# Editing a minibinder against a STAS domain

The starting design is a 75-residue helical minibinder that rests its first and third helices against a STAS domain-containing protein from Actinomycetes. Every structure here is computed, and every binding outcome is inferred from those structures rather than measured.

Target: MSLTWTTPQPGVARVHVAGDLDYDSADALTSGVDDRVRIGDLRELRVDCSDLAYCDSYGLSSLLMVRRRTASAGVPMHLDNRGPGLERLLRVTKTLDHLTGGTAGVREEQFDS

Starting design: PMELLRAQAEFQLKFMYGEGVDYSELEEAGKEAARLYKERGEPKALRYLIRELREEVKDDPEKERILEEVEKELN

Computed backbone of the complex, before any changes:
Amino acid sequence: MSLTWTTPQPGVARVHVAGDLDYDSADALTSGVDDRVRIGDLRELRVDCSDLAYCDSYGLSSLLMVRRRTASAGVPMHLDNRGPGLERLLRVTKTLDHLTGGTAGVREEQFDS
Amino acid sequence: PMELLRAQAEFQLKFMYGEGVDYSELEEAGKEAARLYKERGEPKALRYLIRELREEVKDDPEKERILEEVEKELN
């Protein structure tokens, strides 16, 4: 599995995930996102799934964690070019809405006063 | 394998996004996922998730206790 990071526009990070998103690669994905969120200038994350061949339990966990991290930072995330295998996985596990267009997963309690 | 992944996702989503979640239901979901992964001989997958969730939740002692209980179920 390989991860290729690019900056197509200022504030936009694109990560191309090629191969299997699994035990050996899951930490690299979450760490790479975490690093970019920490910088503080990230406005959008694009995960390019066009060459994602397989996603197991480690991969699913990492996608959900990435979504949580970007949501907490107010950064929209997109899973571009999803293949039918990934689509089926996300539908059966009921995670598709969370990963592709659901509401931000962070409560807005800090704004109540 | 979809059964395992669905159980894992249910636990992870309840853990991360379960506003007003019943802690008993969260714990049962986690233990069910642990039981399934242990029976399949793949406890490392859920241990990975537990470590990630522990870093995510640091101000909720009940969720931290639940993670310890789920990890015990895997062992």

On binder helix 1, M2 lies against target L89 and V92, while Q8 and Q12 hydrogen-bond to the backbone of target S57 and S61. Binder M16 and the loop residue Y17 meet target R68. On helix 3, A45 and Y48 sit against target Y58, and E56 forms salt bridges with target R68 and R69.

Each variant is made from, and compared with, the working design, meaning the best so far. Edits are always to the binder and carry forward only when predicted binding improves.

## Y to D at position 17, E to S at 52

Is the binder weaker or stronger with these edits? Neither, by prediction. The loop gives up its ring against target R68 and H98. Serine at 52 leaves target M65 but also removes a negative charge near target D27, so loss and relief may cancel.

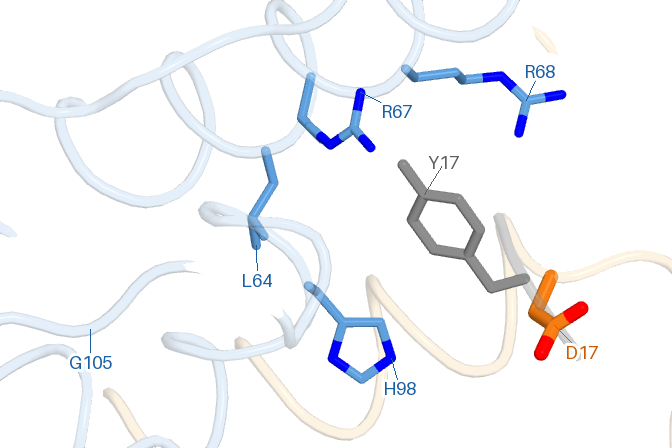
Y to D at 17 near target R68 and H98, with the old side chain gray, the new one orange and target residues blue. Each close-up shows one of several predicted models, with close polar atoms joined by dashes; some don't hold up in repeat predictions, and the text doesn't count them.

## M to Q at position 16, Y to F at 37, Y to N at 48

Do these edits sacrifice binding strength? No, predicted strength is preserved. Glutamine at 16 loses target L64 but keeps M65 and R68. Asparagine at 48 stays against target Y58 without the hydrogen bond to D27. F37, on helix 2, settles closer to target S57, perhaps compensating.

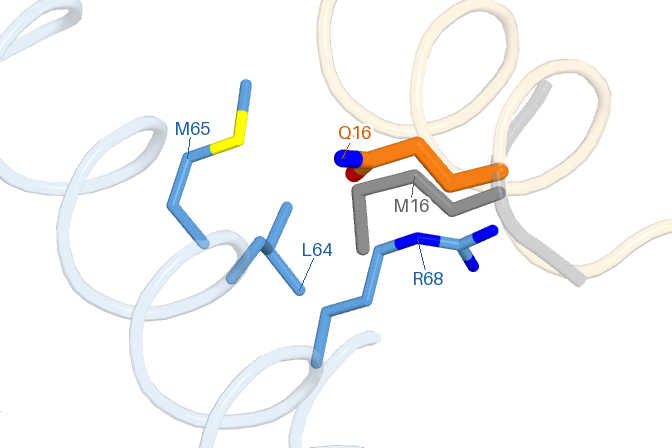
M to Q at 16, with target L64, M65 and R68.

## M to W at position 2, Q to Y at 12

Does this variant lose affinity for the target? No, computed affinity holds. Tryptophan extends position 2's reach to target R88, and tyrosine at 12 hydrogen-bonds to the backbone of target L64 instead of S61. Binder M16 and Y17 lose some contact, which may offset what the rings add.

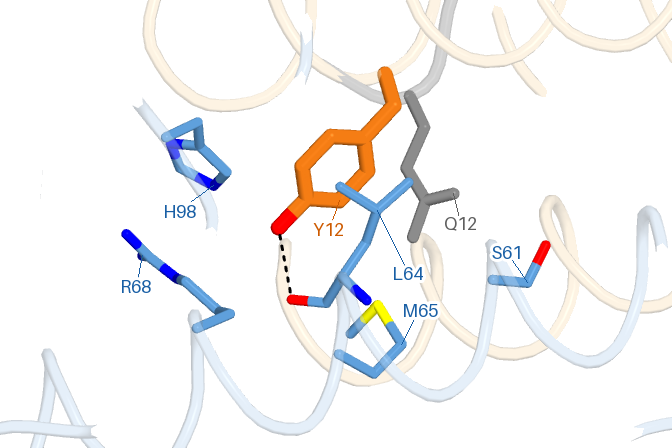
Q to Y at 12, with target S61, L64 and M65.

## E to A at position 19, K to R at 44, A to L at 45

Would I regret ordering this variant? Probably; predicted binding gets worse. Position 19 stays off the target, and 44 still only grazes target Y58. Leucine at 45 reaches target S57 but loses alanine's backbone hydrogen bond to Y58, suggesting that bulk prevents a close approach.

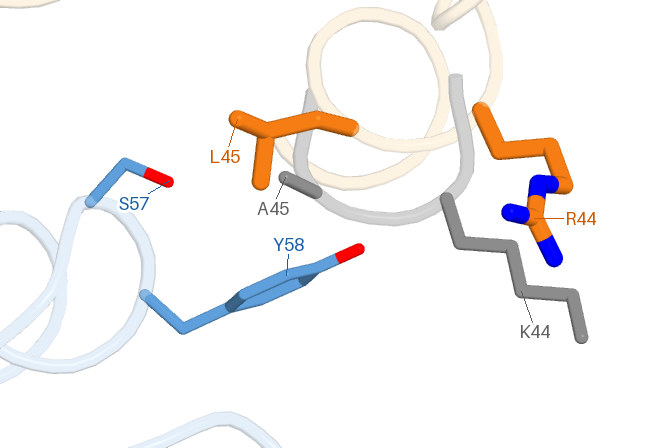
A to L at 45 and K to R at 44, with target S57 and Y58.

## M to L at position 16, E to D at 56

Does this pair raise, lower or preserve binding? It raises predicted binding and enters the working design. Leucine keeps target M65 and R68 while letting go of L64, and aspartate keeps the salt bridges to target R68 and R69. Less flexible side chains may be easier to hold in place, but the contacts do not explain the gain.

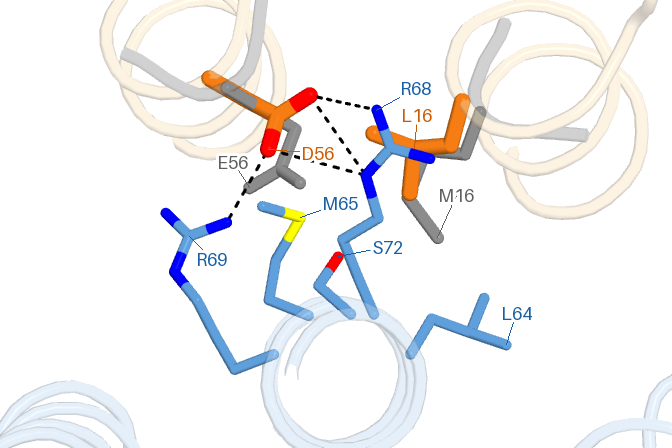
M to L at 16 and E to D at 56, with target M65, R68 and R69.

## M to F at position 2, A to L at 45, Y to W at 48

Would the complex be more or less stable with these edits? Much less stable, as modelled. F2 adds contact with target R88, but L45 again loses the backbone bond to target Y58. Tryptophan at 48 lacks tyrosine's hydroxyl and loses target D27 and Y23. Enlarging both helix 3 residues may crowd Y58.

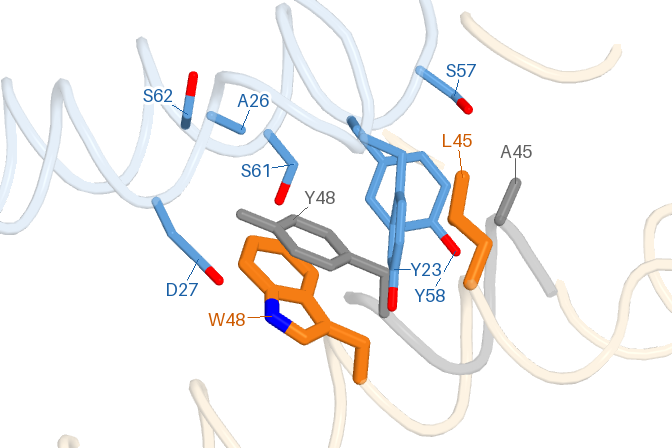
Y to W at 48 and A to L at 45, with target Y23, D27 and Y58.

## Y to K at position 17, E to K at 32, Y to E at 48

Is this binder weaker or stronger? The prediction is far weaker. Lysine at 17 abandons target R68 and H98, and position 32 remains outside the interface. Glutamate at 48 loses the tyrosine's hold on target Y23, D27, Y58 and S61. Both interface edits introduce a charge matching a nearby target residue, so repulsion is plausible.

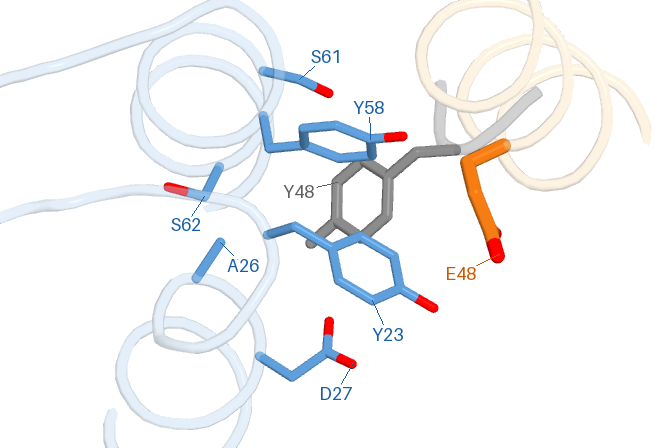
Y to E at 48, with target Y23, D27, Y58 and S61.

## R to Y at position 6, A to M at 9, A to K at 45

Do these edits cost binding strength? Yes, a great deal of predicted strength. Y6 leaves target T93 and only brushes V92. Methionine fills more space against target L60 and T93 than alanine, yet binder M2 loses target L89 and V92, as though helix 1 were displaced. K45 touches target Y23 but forfeits the backbone bond to Y58.

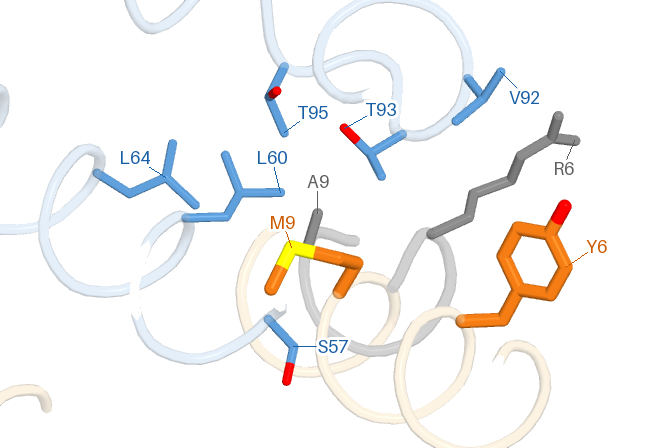
A to M at 9 and R to Y at 6, with target L60, V92 and T93.

## L to F at position 5, R to Q at 6, L to Y at 53

Does this variant lose affinity? Yes, modelled affinity falls sharply. F5 adds target D56, Q6 trades target T93 for V92, and Y53 presses on target M65, which leucine only skimmed. Meanwhile, binder L13 and L16 lose target L64 and M65, respectively. The larger rings may push their neighbours out of place.

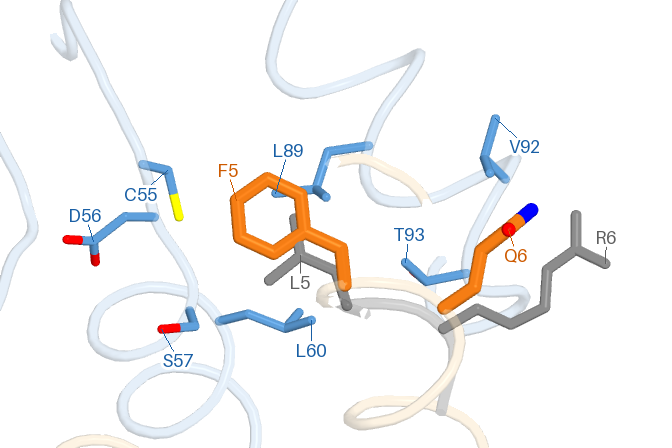
L to F at 5 and R to Q at 6, with target D56, S57, L89 and V92.

## A to F at position 45, R to K at 51

Is this a pair I'd regret ordering? Probably; computed binding declines. Phenylalanine spreads over target S57, Y58 and S61 without alanine's backbone bond. Lysine at 51 drops arginine's salt bridge to target D27, and binder D56 loses its bridge to target R69. Extra hydrophobic contact seems a poor exchange for these polar links.

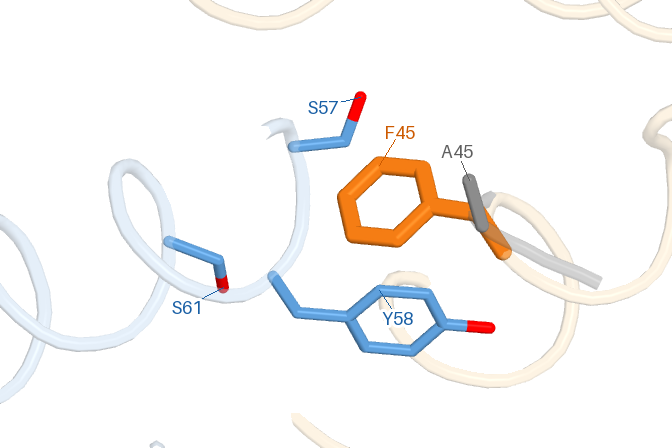
A to F at 45, with target S57, Y58 and S61.

## L to F at position 16, Y to F at 48, L to E at 53

Do these edits raise, lower or preserve binding? They lower it greatly in the prediction. F16 loses target M65 and the backbone bond to R68. F48 still packs but has no hydroxyl to offer target D27. E53 gains a salt bridge to target R68, apparently too little to compensate.

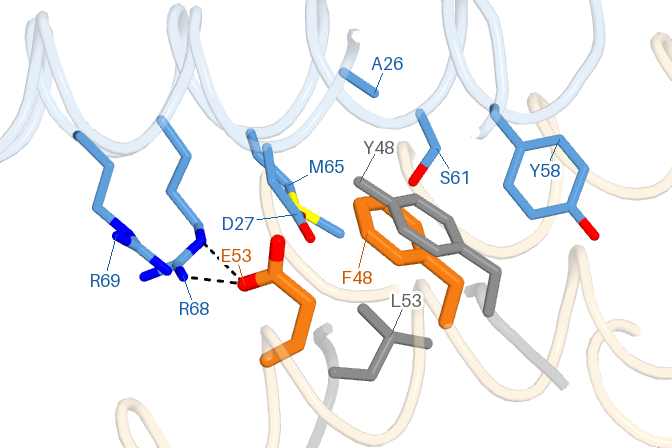
Y to F at 48 and L to E at 53, with target D27, Y58, M65 and R68.

## R to T at position 6, Y to F at 37, E to Q at 52

Would these edits make the complex more or less stable? More stable, by prediction, and they join the working design. Glutamine at 52 keeps target M65, removes a like charge near D27 and hydrogen-bonds to S61, while binder Y48 gains a bond to target S62. T6 touches lightly and removes a positive charge near target K94; F37 still only grazes target S57. Better charge matching may help, though no edit is isolated.

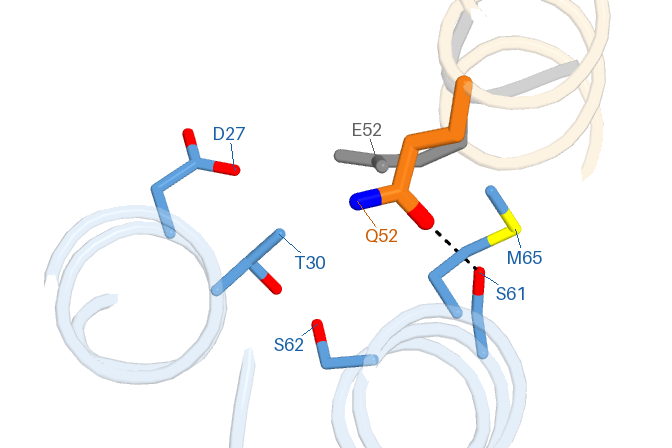
E to Q at 52, with target D27, S61, S62 and M65.

## M to L at position 2, Y to E at 17, D to E at 56

Weaker or stronger with these edits? Weaker, as computed. Leucine at 2 keeps target V92 but misses L89, and E17 leaves target R68 and H98. E56 bridges to both target R68 and R69, yet binder Q52 slips off target M65 and binder Y48 loses its bond to target S62. These scattered losses may add up.

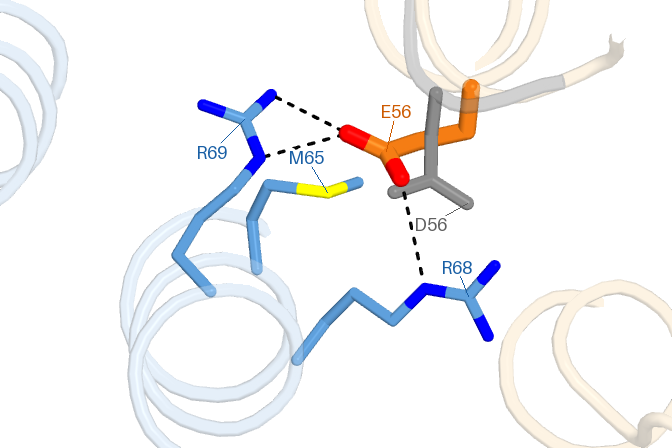
D to E at 56, with target M65, R68 and R69.

## L to N at position 5, T to I at 6, Y to M at 48

Does this trio sacrifice binding strength? Yes, the predicted loss is large. Polar asparagine at 5 keeps target L89 but loses S57, while I6 sits more firmly on target V92 and T93. Methionine at 48 reaches target Y23 and Y58 but cannot reproduce tyrosine's hydrogen bonds to D27 and S62, a likely part of the cost.

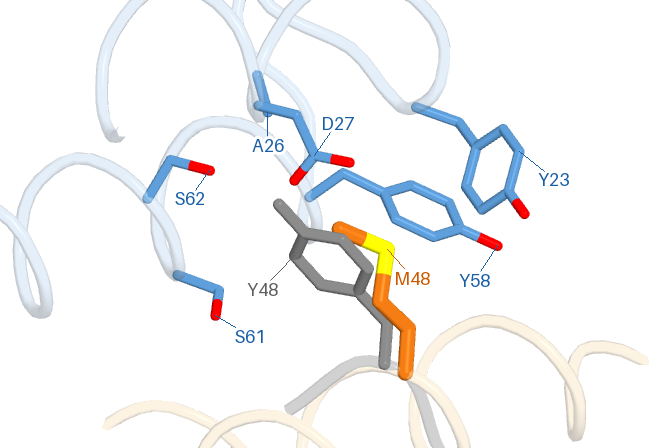
Y to M at 48, with target Y23, D27, Y58 and S62.

## A to I at position 9, K to R at 44

Does this variant give up affinity? Yes, much of its predicted affinity. Position 44 still just brushes target Y58. Isoleucine at 9 lies against target L60, L64, T93 and T95, but binder Q8 and Y17 lose hydrogen bonds and binder L16 leaves target M65. Alanine's light touch may mean that little room is available.

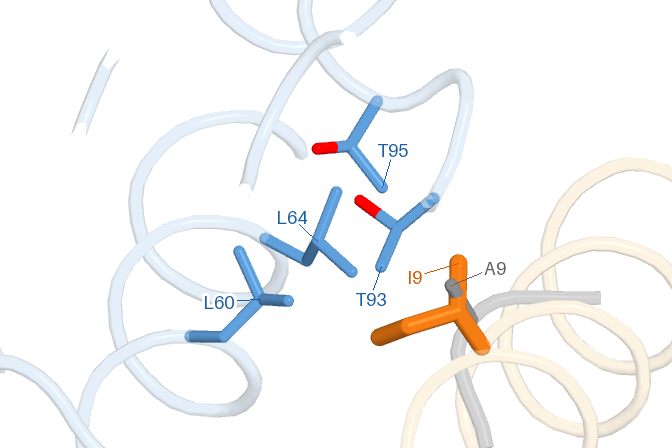
A to I at 9, with target L60, L64, T93 and T95.

## Y to R at position 17, Y to P at 48, L to Q at 49

Would I regret ordering these edits? Very probably; modelled binding is far worse. R17 loses target R68 and H98. Proline at 48 loses the bonds to target D27 and S62 and may distort helix 3. Q49 moves closer to target S61 and bonds to the backbone of S57, without rescuing the variant.

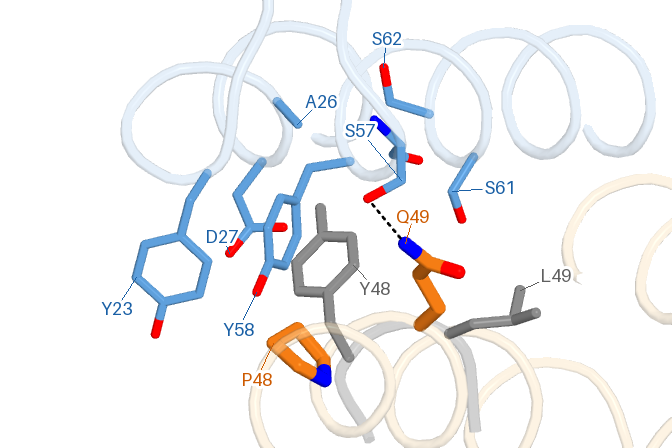
Y to P at 48 and L to Q at 49, with target D27, S57, Y58 and S62.

## Y to E at position 17, L to A at 49, D to E at 56

Does this set raise, lower or preserve binding? It raises predicted binding and becomes the working design. E17 gives up target R68 and H98, E56 bridges to target R68 and R69, and A49, like leucine, only skims target S61. Binder Q12 shifts its hydrogen bond from the backbone of S61 to its side chain.

The same edits at 17 and 56 fared worse alongside leucine at 2. The difference therefore points to keeping M2, shrinking position 49, or both.

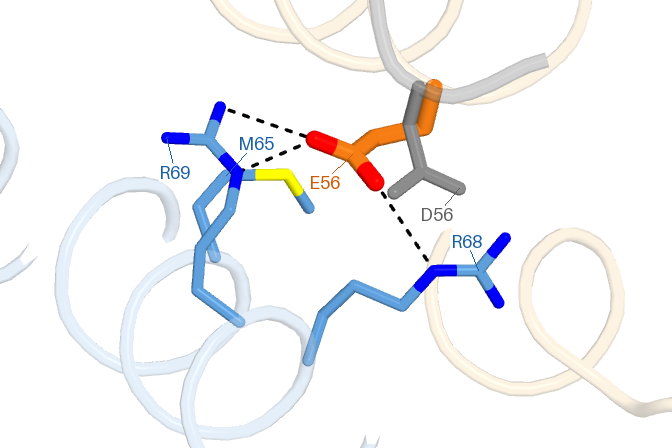
D to E at 56, with target M65, R68 and R69.

## T to R at position 6, A to L at 49

Would restoring these residues make the complex more or less stable? Less stable, the prediction says. Arginine bonds to the backbone of target V92 and lies against T93, but brings positive charge close to K94. Leucine adds no contact at 49, and binder L16 loses target M65. Repulsion, bulk or both could be responsible.

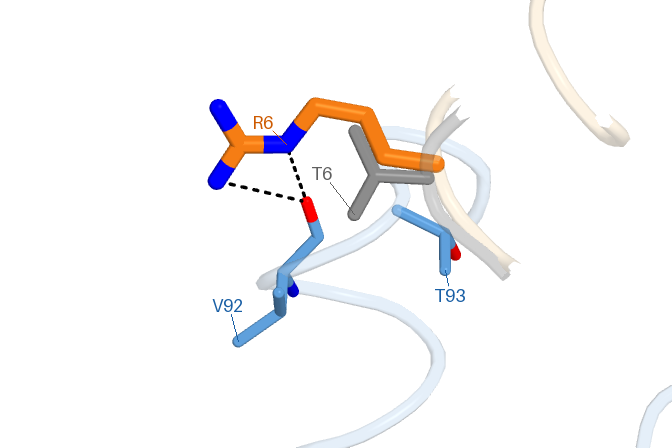
T to R at 6, with target V92 and T93.

## K to Y at position 44, E to K at 55

Is the binder weaker or stronger with this pair? Neither, as modelled, so the working design stands. Tyrosine at 44 grazes target Y58 much as lysine does. K55 loses the salt bridge to target R69, which seems dispensable, perhaps because binder E56 also pairs with that arginine.

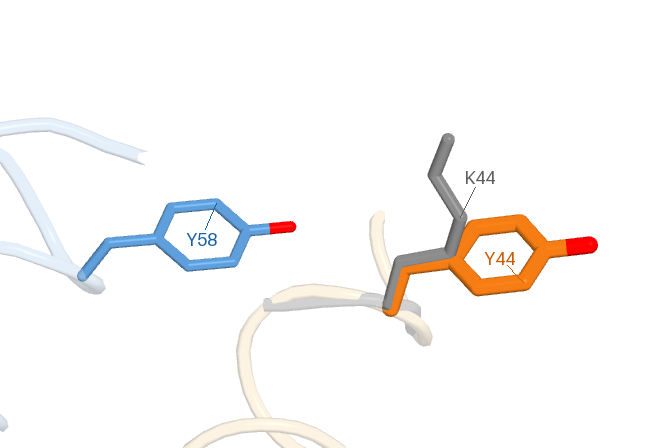
K to Y at 44, with target Y58.

## The resulting design

Best design overall: PMELLTAQAEFQLKFLEGEGVDYSELEEAGKEAARLFKERGEPKALRYAIRQLREEVKDDPEKERILEEVEKELN

It carries T6, L16, E17, F37, A49 and Q52, with position 56 back at its original glutamate. It is predicted to bind far better than the start, and its interface is modelled with confidence.

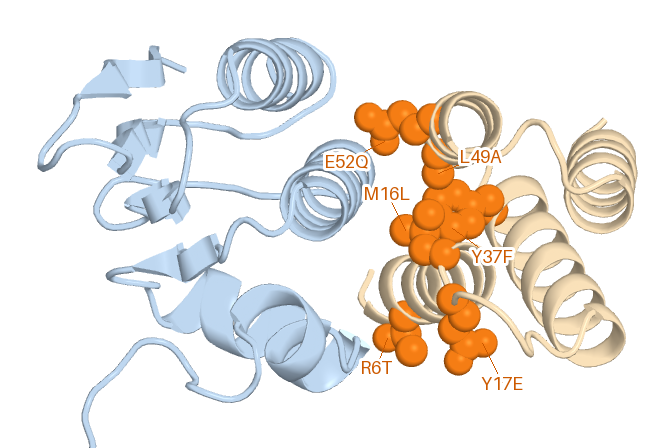
The final complex, with the target pale blue, the binder pale orange and side chains that differ from the start as orange spheres.

## What this target wants from a binder

Because the edits come in groups, preferences at single positions are inferences. On binder helix 1, the predictions favor hydrophobic M2 and L5 against the patch around target L89, glutamines at 8 and 12 bonding to target S57 and S61, L13 against target T95 and H98, and L16 against target M65 and R68. Larger rings at 2 and 12 are tolerated together.

On helix 3, they favor tyrosine at 48, with its ring on target Y58 and hydrogen bonds to D27 and S62. Only the variant with asparagine there holds level; all other replacements appear in variants predicted to be much weaker. The favored design also pairs R51 with target D27, places neutral Q52 by target S61 and M65, and offers an acid at 56 to target R68 and R69. Position 17 can do without its ring.

The predictions favor keeping 9, 45 and probably 49 small, and avoiding positive charge at 6 and 17 or negative charge at 48 and 52. Here, a larger side chain often gains contacts of its own while the complex as a whole is predicted to weaken.